Substitutions in an antibody Fv modelled against a bacterial nucleotidyltransferase family protein

The target is a bacterial nucleotidyltransferase family protein: MALQADFRDLLEVFDEEGVEYLLIGGYAVAFHARPRMTKDLDLWIAASATNRSRVERALVRFGAPSKIIETFRGAAIDEIVYIGSPPVRVDLLQQIPGIEFEEAYGRRLAGQWEGVPVSVISREDLIRAKRAAGRPQDLLDAEILEKLG

The starting Fv, with its heavy chain (HC) and light chain (LC) each numbered sequentially: VH: DVQLQESGPSLVKPSQTLSLTCSVTGDSVTKDKWSWIRKFPGNRLEYMGYVMMMGITLYNPSLKSRISITRDTSKNQYYLDLNSVTTEDTATYYCANLQNGYWGQGTLVTVSA VL: DIVLTQSPATLSVTPGNSVSLSCRASQSVGSLLHWYQQKSHESPRLLIKYASELHSGIPSRFRGRGRGTRFRLSINSVETEDFGMYFCQQSWDAYITFGGGTKLEIK

Predicted structure:
Amino acid sequence: MALQADFRDLLEVFDEEGVEYLLIGGYAVAFHARPRMTKDLDLWIAASATNRSRVERALVRFGAPSKIIETFRGAAIDEIVYIGSPPVRVDLLQQIPGIEFEEAYGRRLAGQWEGVPVSVISREDLIRAKRAAGRPQDLLDAEILEKLG
Amino acid sequence: DVQLQESGPSLVKPSQTLSLTCSVTGDSVTKDKWSWIRKFPGNRLEYMGYVMMMGITLYNPSLKSRISITRDTSKNQYYLDLNSVTTEDTATYYCANLQNGYWGQGTLVTVSA
Amino acid sequence: DIVLTQSPATLSVTPGNSVSLSCRASQSVGSLLHWYQQKSHESPRLLIKYASELHSGIPSRFRGRGRGTRFRLSINSVETEDFGMYFCQQSWDAYITFGGGTKLEIK
């Protein structure tokens, strides 16, 4: 309950504030392949000043601690901002090397999380994201996405 | 043994909402993807969408704002709501777990004035 | 959308002969192509997963092959219970699609 409610609630506020983002990582893999247990909610957000303001407003409405909001405000484009801790952790990314957000956003699929719209990275861009991350699980996910599904 | 069984009305009037239930025994709707598929007259199959863990769904874009797939994990059931139906929605509706090849028997729903 | 085109639309065969059914994808689906049989008044029955994996309980006279955009389902020595519709389905795209089907009928 707490894990599911926290992620859905964040996505709902992101939708209400008009935040441009793409769901990536393990939950995105579940959209494209056989679902597997996954913990973190990984979101790639547009880095524009307008979108960053929307994210800040969404984080306030969500109830994120002031320290986390300040960390986001000061984050470099290549920094990952973590909200919460396991088992309820959200990772915010502003870039994926080799992929332009606007192009990936144009290829998004439209999923839902208990009725809340969620923008999901395409299979091809997810493969690129997994290869850029390069950890052993990410490379396994990329192979599954390319060959098995 | 896993069994899926569709239930609901066989006749729905245009502009109303078509509502179906899939009852699952022998497996849990909390795991994997649980789908709705329909077969039109003329044997054309259309994938409608799925629900999976955390109540996450993906829908056929052609059905966008008309479709809702939900679940009740305490009853081990999942549901289809298709609103604003027309005669073109007349079909046999199946619930299915495609990963494991489980299908319900199907239920014919006719949309007629 | 990935379009799956099945051919022929209808295939007439005398029991005992062998047949091959075609499914062509509009773009590569890797090996994520599956085959179903549907007889009159029955639900679809999964035959082949991942292009070539025979599903549990399916007779060995069924064989799938292919990768990418071209797939075939072969039935060696067709039996009378094999007549009906055959569909391919891809799962490469999260937006799952089915082929238009091939009707296998007695000659």

No experiment stands behind the structures or binding outcomes described here; all are predictions.

Round 1 makes HC T57D, in CDR-H2. As far as binding the target goes, the substitution is predicted to be highly detrimental. HC T57 forms a backbone-to-backbone hydrogen bond with Q112, on a target strand, whereas the aspartate variant cannot be placed on the target with confidence. Threonine is β-branched and favors an extended backbone, so it may support this pairing better than aspartate does. The starting design remains the baseline.

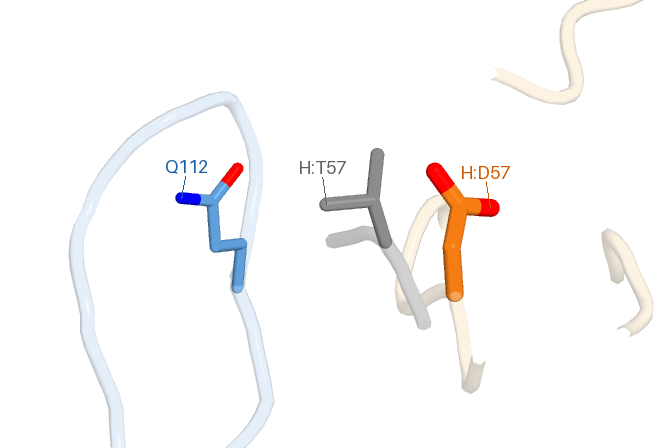
HC T57D beside target Q112, with the old side chain in gray, the new one in orange and target residues in blue. Throughout, dashed lines are the polar contacts of just the one model drawn; the text counts only contacts that most of the models share.

Round 2 makes HC K33F, in CDR-H1. The variant is predicted to bind the target far less avidly than the baseline. HC K33 hydrogen-bonds to the backbone of target A30, F31 and A33 and rests against P35; with phenylalanine, no reliable binding mode emerges. A helix ends here, and its exposed carbonyls are natural partners for a positively charged amine, which an aromatic ring presumably cannot replace. The lysine stays.

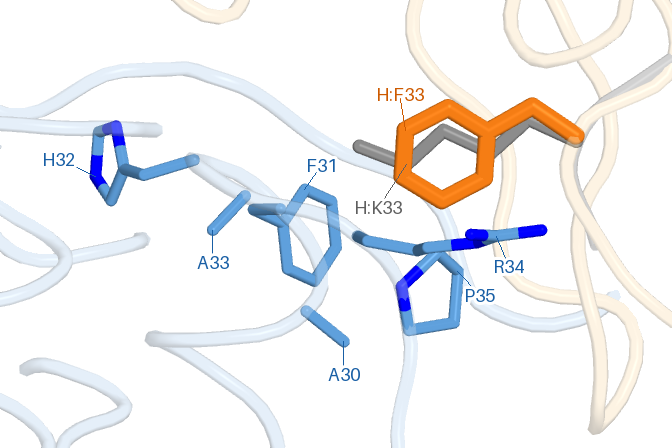
HC K33F, overlaid on the earlier design's pose, with target residues A30 to P35.

Round 3 makes HC I56M, in CDR-H2. The computed result is tighter binding to the target. Isoleucine and methionine both sit against target Y27, F31 and W113, and the variant adds a contact between nearby HC M54 and Y27. The longer, more flexible methionine may fit this aromatic patch more closely while keeping it nonpolar. HC I56M joins the baseline.

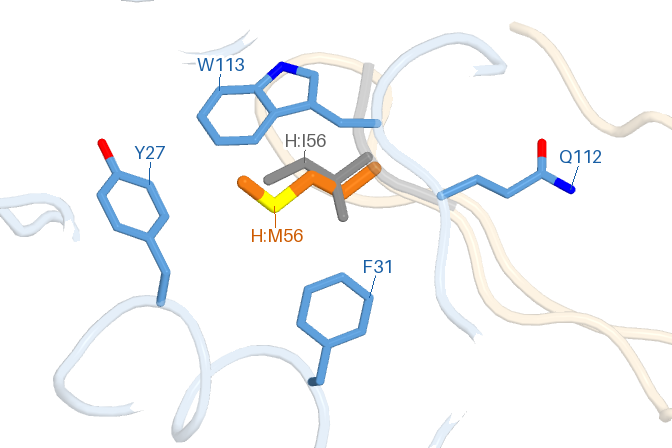
HC I56M with target Y27, F31, Q112 and W113.

Round 4 makes HC Y50Q, in CDR-H2. Predicted binding suffers greatly. The tyrosine hydrogen-bonds to the backbone of target F31, while the glutamine hardly reaches that residue, and a new contact between HC M53 and target A30 does not compensate. Glutamine can also donate hydrogen bonds, but it seems to lack the reach and rigidity with which the ring positions its hydroxyl. The substitution is dropped.

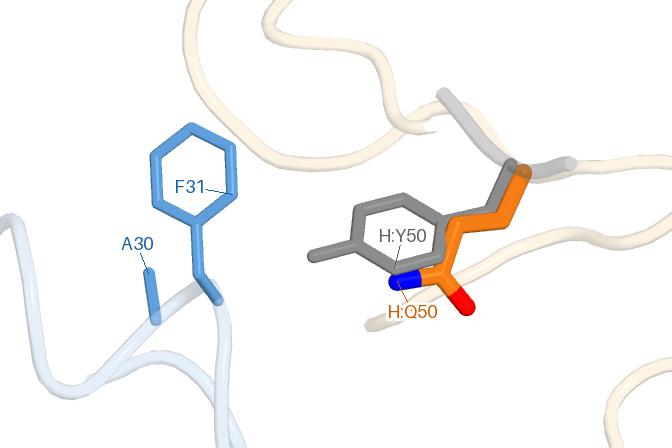
HC Y50Q with target A30 and F31.

Round 5 combines HC Y59W with LC L32I/Y50E. The modelled result is a large loss of binding relative to the baseline. Each new residue keeps its predecessor's partners: HC 59 in CDR-H2 lies against target Q112, LC 32 in CDR-L1 against K147, L148 and G149, and LC 50 in CDR-L2 against L148. The contacts therefore do not explain the loss, and no single substitution can be blamed. None is kept.

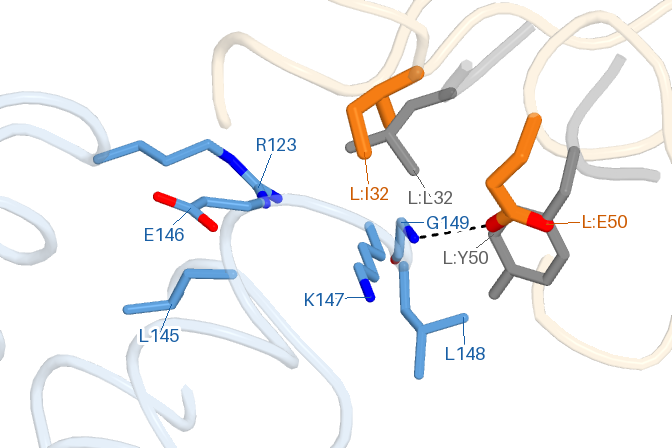
LC L32I/Y50E with target R123 and L145 to G149.

Round 6 makes HC D32N, in CDR-H1. For binding, this substitution is predicted to be detrimental. The aspartate forms a salt bridge with R34 in a target loop; the asparagine loses it and only grazes P35. Because the two side chains are nearly the same size and shape, the negative charge is probably what matters. The baseline is unchanged.

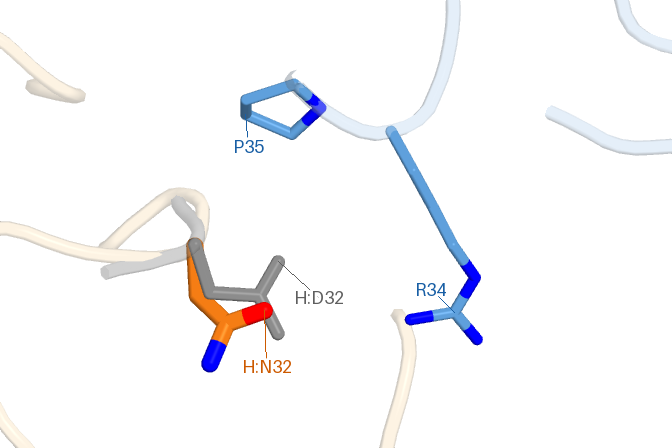
HC D32N with target R34 and P35.

Round 7 makes HC K33T. The variant is expected to bind much less avidly than the baseline. In place of the lysine's hydrogen bonds to the backbone of target A30, F31 and A33, there is no dependable model of the complex. Threonine is polar, but short and uncharged. Taken with round 2, this suggests that neither bulk nor polarity is enough, and that the site needs an amine on a long side chain. HC K33 is retained.

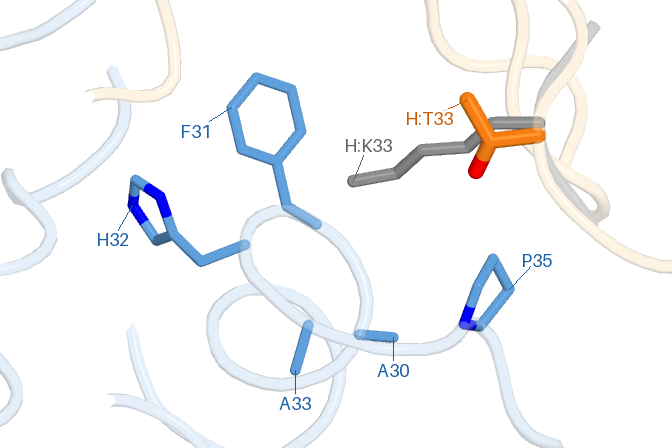
HC K33T with target A30, F31, H32, A33 and P35.

Round 8 makes HC Y50R. The computed result is much weaker binding. The tyrosine's hydrogen bond to the target F31 backbone gives way to a complex whose arrangement is uncertain. Arginine has the length that glutamine lacks, but it is flexible and brings a positive charge to a part of the target already engaged by HC K33. Both replacements point to a need for the rigid, neutral ring with its hydroxyl, and the tyrosine stays.

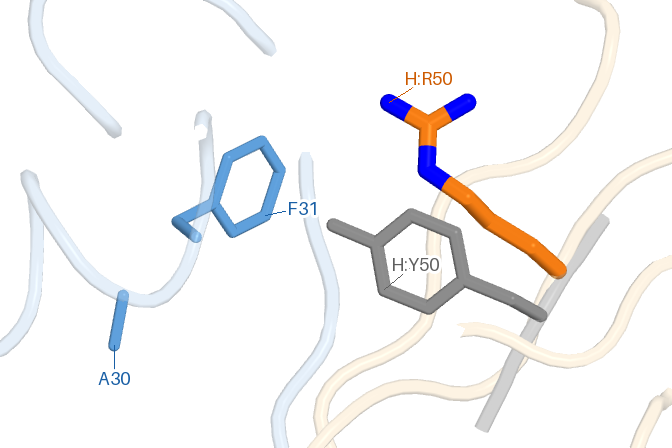
HC Y50R with target A30 and F31.

Round 9 makes HC G55E, in CDR-H2. Modelled binding improves. The glutamate preserves the glycine's backbone-to-backbone hydrogen bond with target E114 and also packs against that residue. Elsewhere, HC M53 gains a contact with target R36, and HC M54 loses its backbone hydrogen bond to W113. Since E114 is itself acidic, the benefit more plausibly comes from added packing or a small adjustment of the loop than from charge. HC G55E is carried forward.

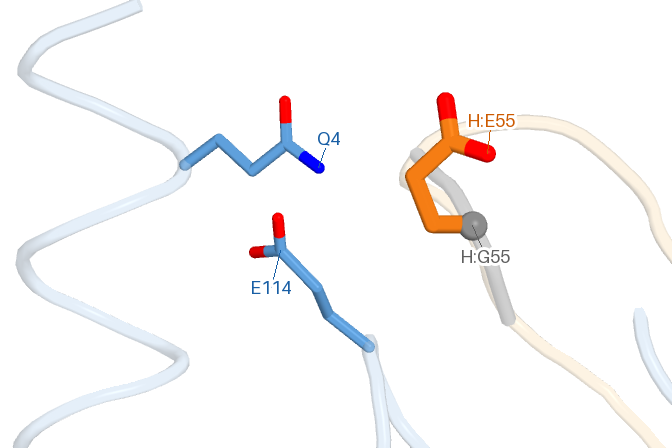
HC G55E with target Q4 and E114.

Round 10 makes HC M56R. The prediction is a large loss relative to the baseline. Methionine nestles against target Y27, F31 and W113, but the arginine variant yields no trustworthy pose. Although arginine can stack on aromatic rings, burying its charge here is probably costly. The patch appears to prefer nonpolar side chains, as both isoleucine and methionine are. HC M56 is kept.

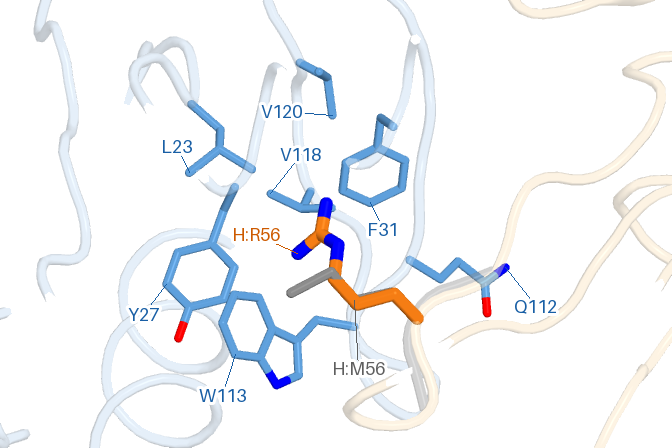
HC M56R, overlaid on the earlier design's pose, with target L23, Y27, F31, Q112, W113, V118 and V120.

Round 11 makes HC T57L. Its predicted effect on binding is strongly detrimental. Leucine keeps the backbone hydrogen bond with target Q112 and adds side-chain packing there, but HC Y59 loses its own contact with Q112, and LC W92 loses a hydrogen bond to target E124. The larger side chain may crowd out its neighbor and shift the Fv. Neither aspartate nor leucine is β-branched, which fits a preference for threonine's compact shape. The baseline stands.

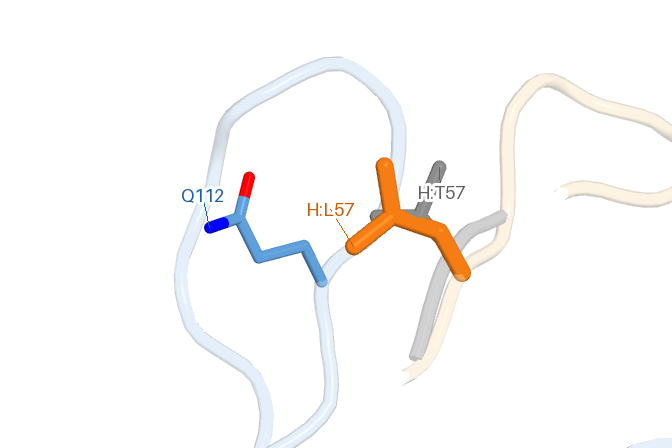
HC T57L with target Q112.

Round 12 combines HC K31S/M54E with LC G30R. The variant is predicted to bind more avidly than the baseline. HC 31, in CDR-H1, has no persistent target contact as either lysine or serine. HC E54, in CDR-H2, packs against target Q4 and W113 as the methionine does, and adds a backbone hydrogen bond to Q4. In CDR-L1, LC G30 makes no lasting contact, whereas the arginine forms salt bridges with target E124 and E146. Nearby, LC W92 gains packing against target I127 and loses its hydrogen bond to E124. Pairing an arginine with these acidic helix residues is an appealing explanation, but the substitutions are not tested separately, so credit belongs to the set. All three enter the baseline.

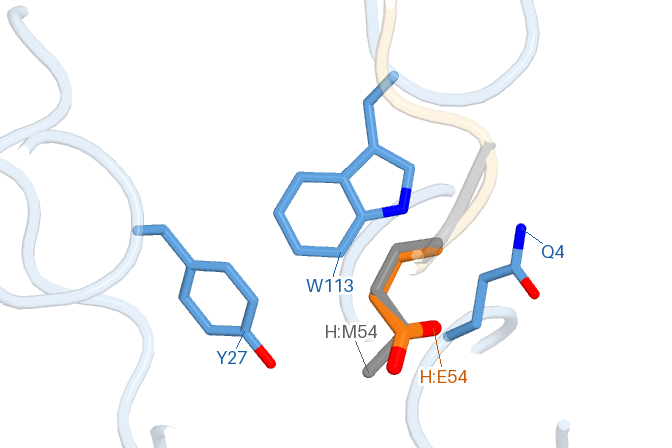
HC M54E with target Q4, Y27 and W113.

Round 13 makes LC Y95R, in CDR-L3. Computed binding is essentially unaltered. The tyrosine lies against target L109 and hydrogen-bonds to the backbone of A110. The arginine keeps only the L109 contact, and neighboring LC A94 loses its contact with L109. These lost interactions apparently contribute little, or are offset in a way the contacts do not show. With no gain, the baseline keeps the tyrosine.

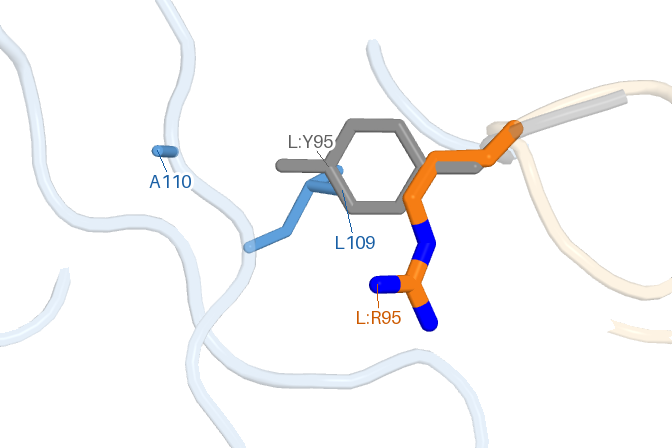
LC Y95R with target L109 and A110.

Round 14 makes HC Y59G. Predicted binding suffers. The tyrosine rests against target Q112, while glycine has no side chain and makes no stable contact. Lost packing is a likely cause, and the extra flexibility of glycine may also loosen this part of CDR-H2. The substitution is not adopted.

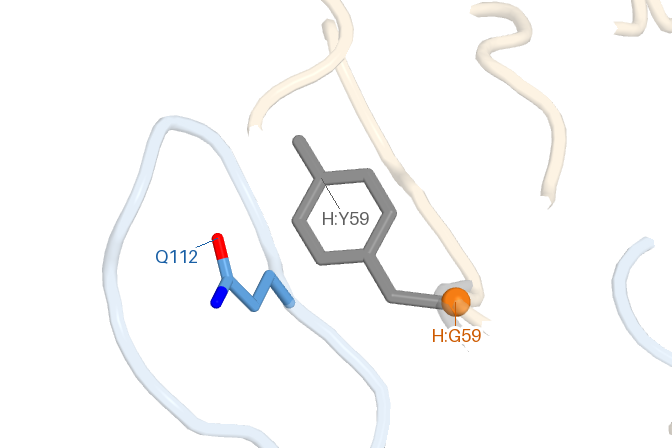
HC Y59G with target Q112.

The best design is the round 12 variant, carrying HC K31S/M54E/G55E/I56M and LC G30R. Its interface is modelled with confidence, and it is predicted to bind far better than the starting Fv.

Its sequence is: VH: DVQLQESGPSLVKPSQTLSLTCSVTGDSVTSDKWSWIRKFPGNRLEYMGYVMMEEMTLYNPSLKSRISITRDTSKNQYYLDLNSVTTEDTATYYCANLQNGYWGQGTLVTVSA VL: DIVLTQSPATLSVTPGNSVSLSCRASQSVRSLLHWYQQKSHESPRLLIKYASELHSGIPSRFRGRGRGTRFRLSINSVETEDFGMYFCQQSWDAYITFGGGTKLEIK

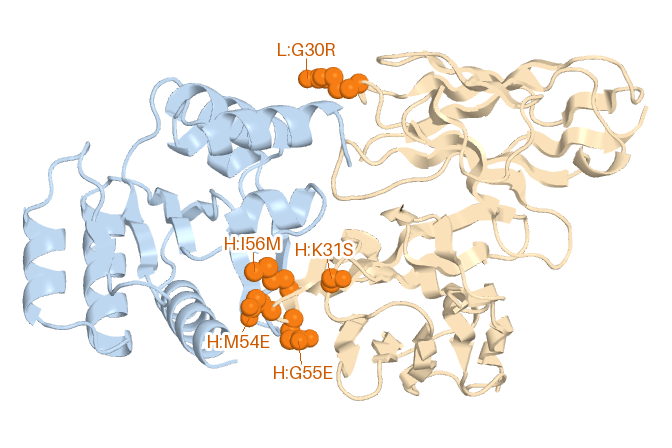
The whole final complex, with the target in pale blue, the binder in pale orange and the side chains that differ from the start as orange spheres.

Against this target, the predictions favor precise polar contacts around the helix end and loop from A30 to P35: lysine at HC 33 and tyrosine at HC 50 to meet the target backbone, and a negative charge at HC 32 for R34. The aromatic patch of target Y27, F31 and W113 calls for a nonpolar residue at HC 56, with methionine preferred to isoleucine. Along target Q112 to E114, the models favor backbone pairing with threonine at HC 57 and glutamate at HC 55, supported by tyrosine packing at HC 59.

On the LC side, arginine at 30 complements target E124 and E146, although its predicted benefit is seen only together with HC K31S/M54E. LC S91 and W92 engage target R123, but are not varied, and LC 95 accepts either tyrosine or arginine. The predictions argue against replacing HC K33, Y50 or T57, neutralizing HC D32, putting arginine into the aromatic patch, removing the HC 59 side chain, or combining HC Y59W with LC L32I/Y50E.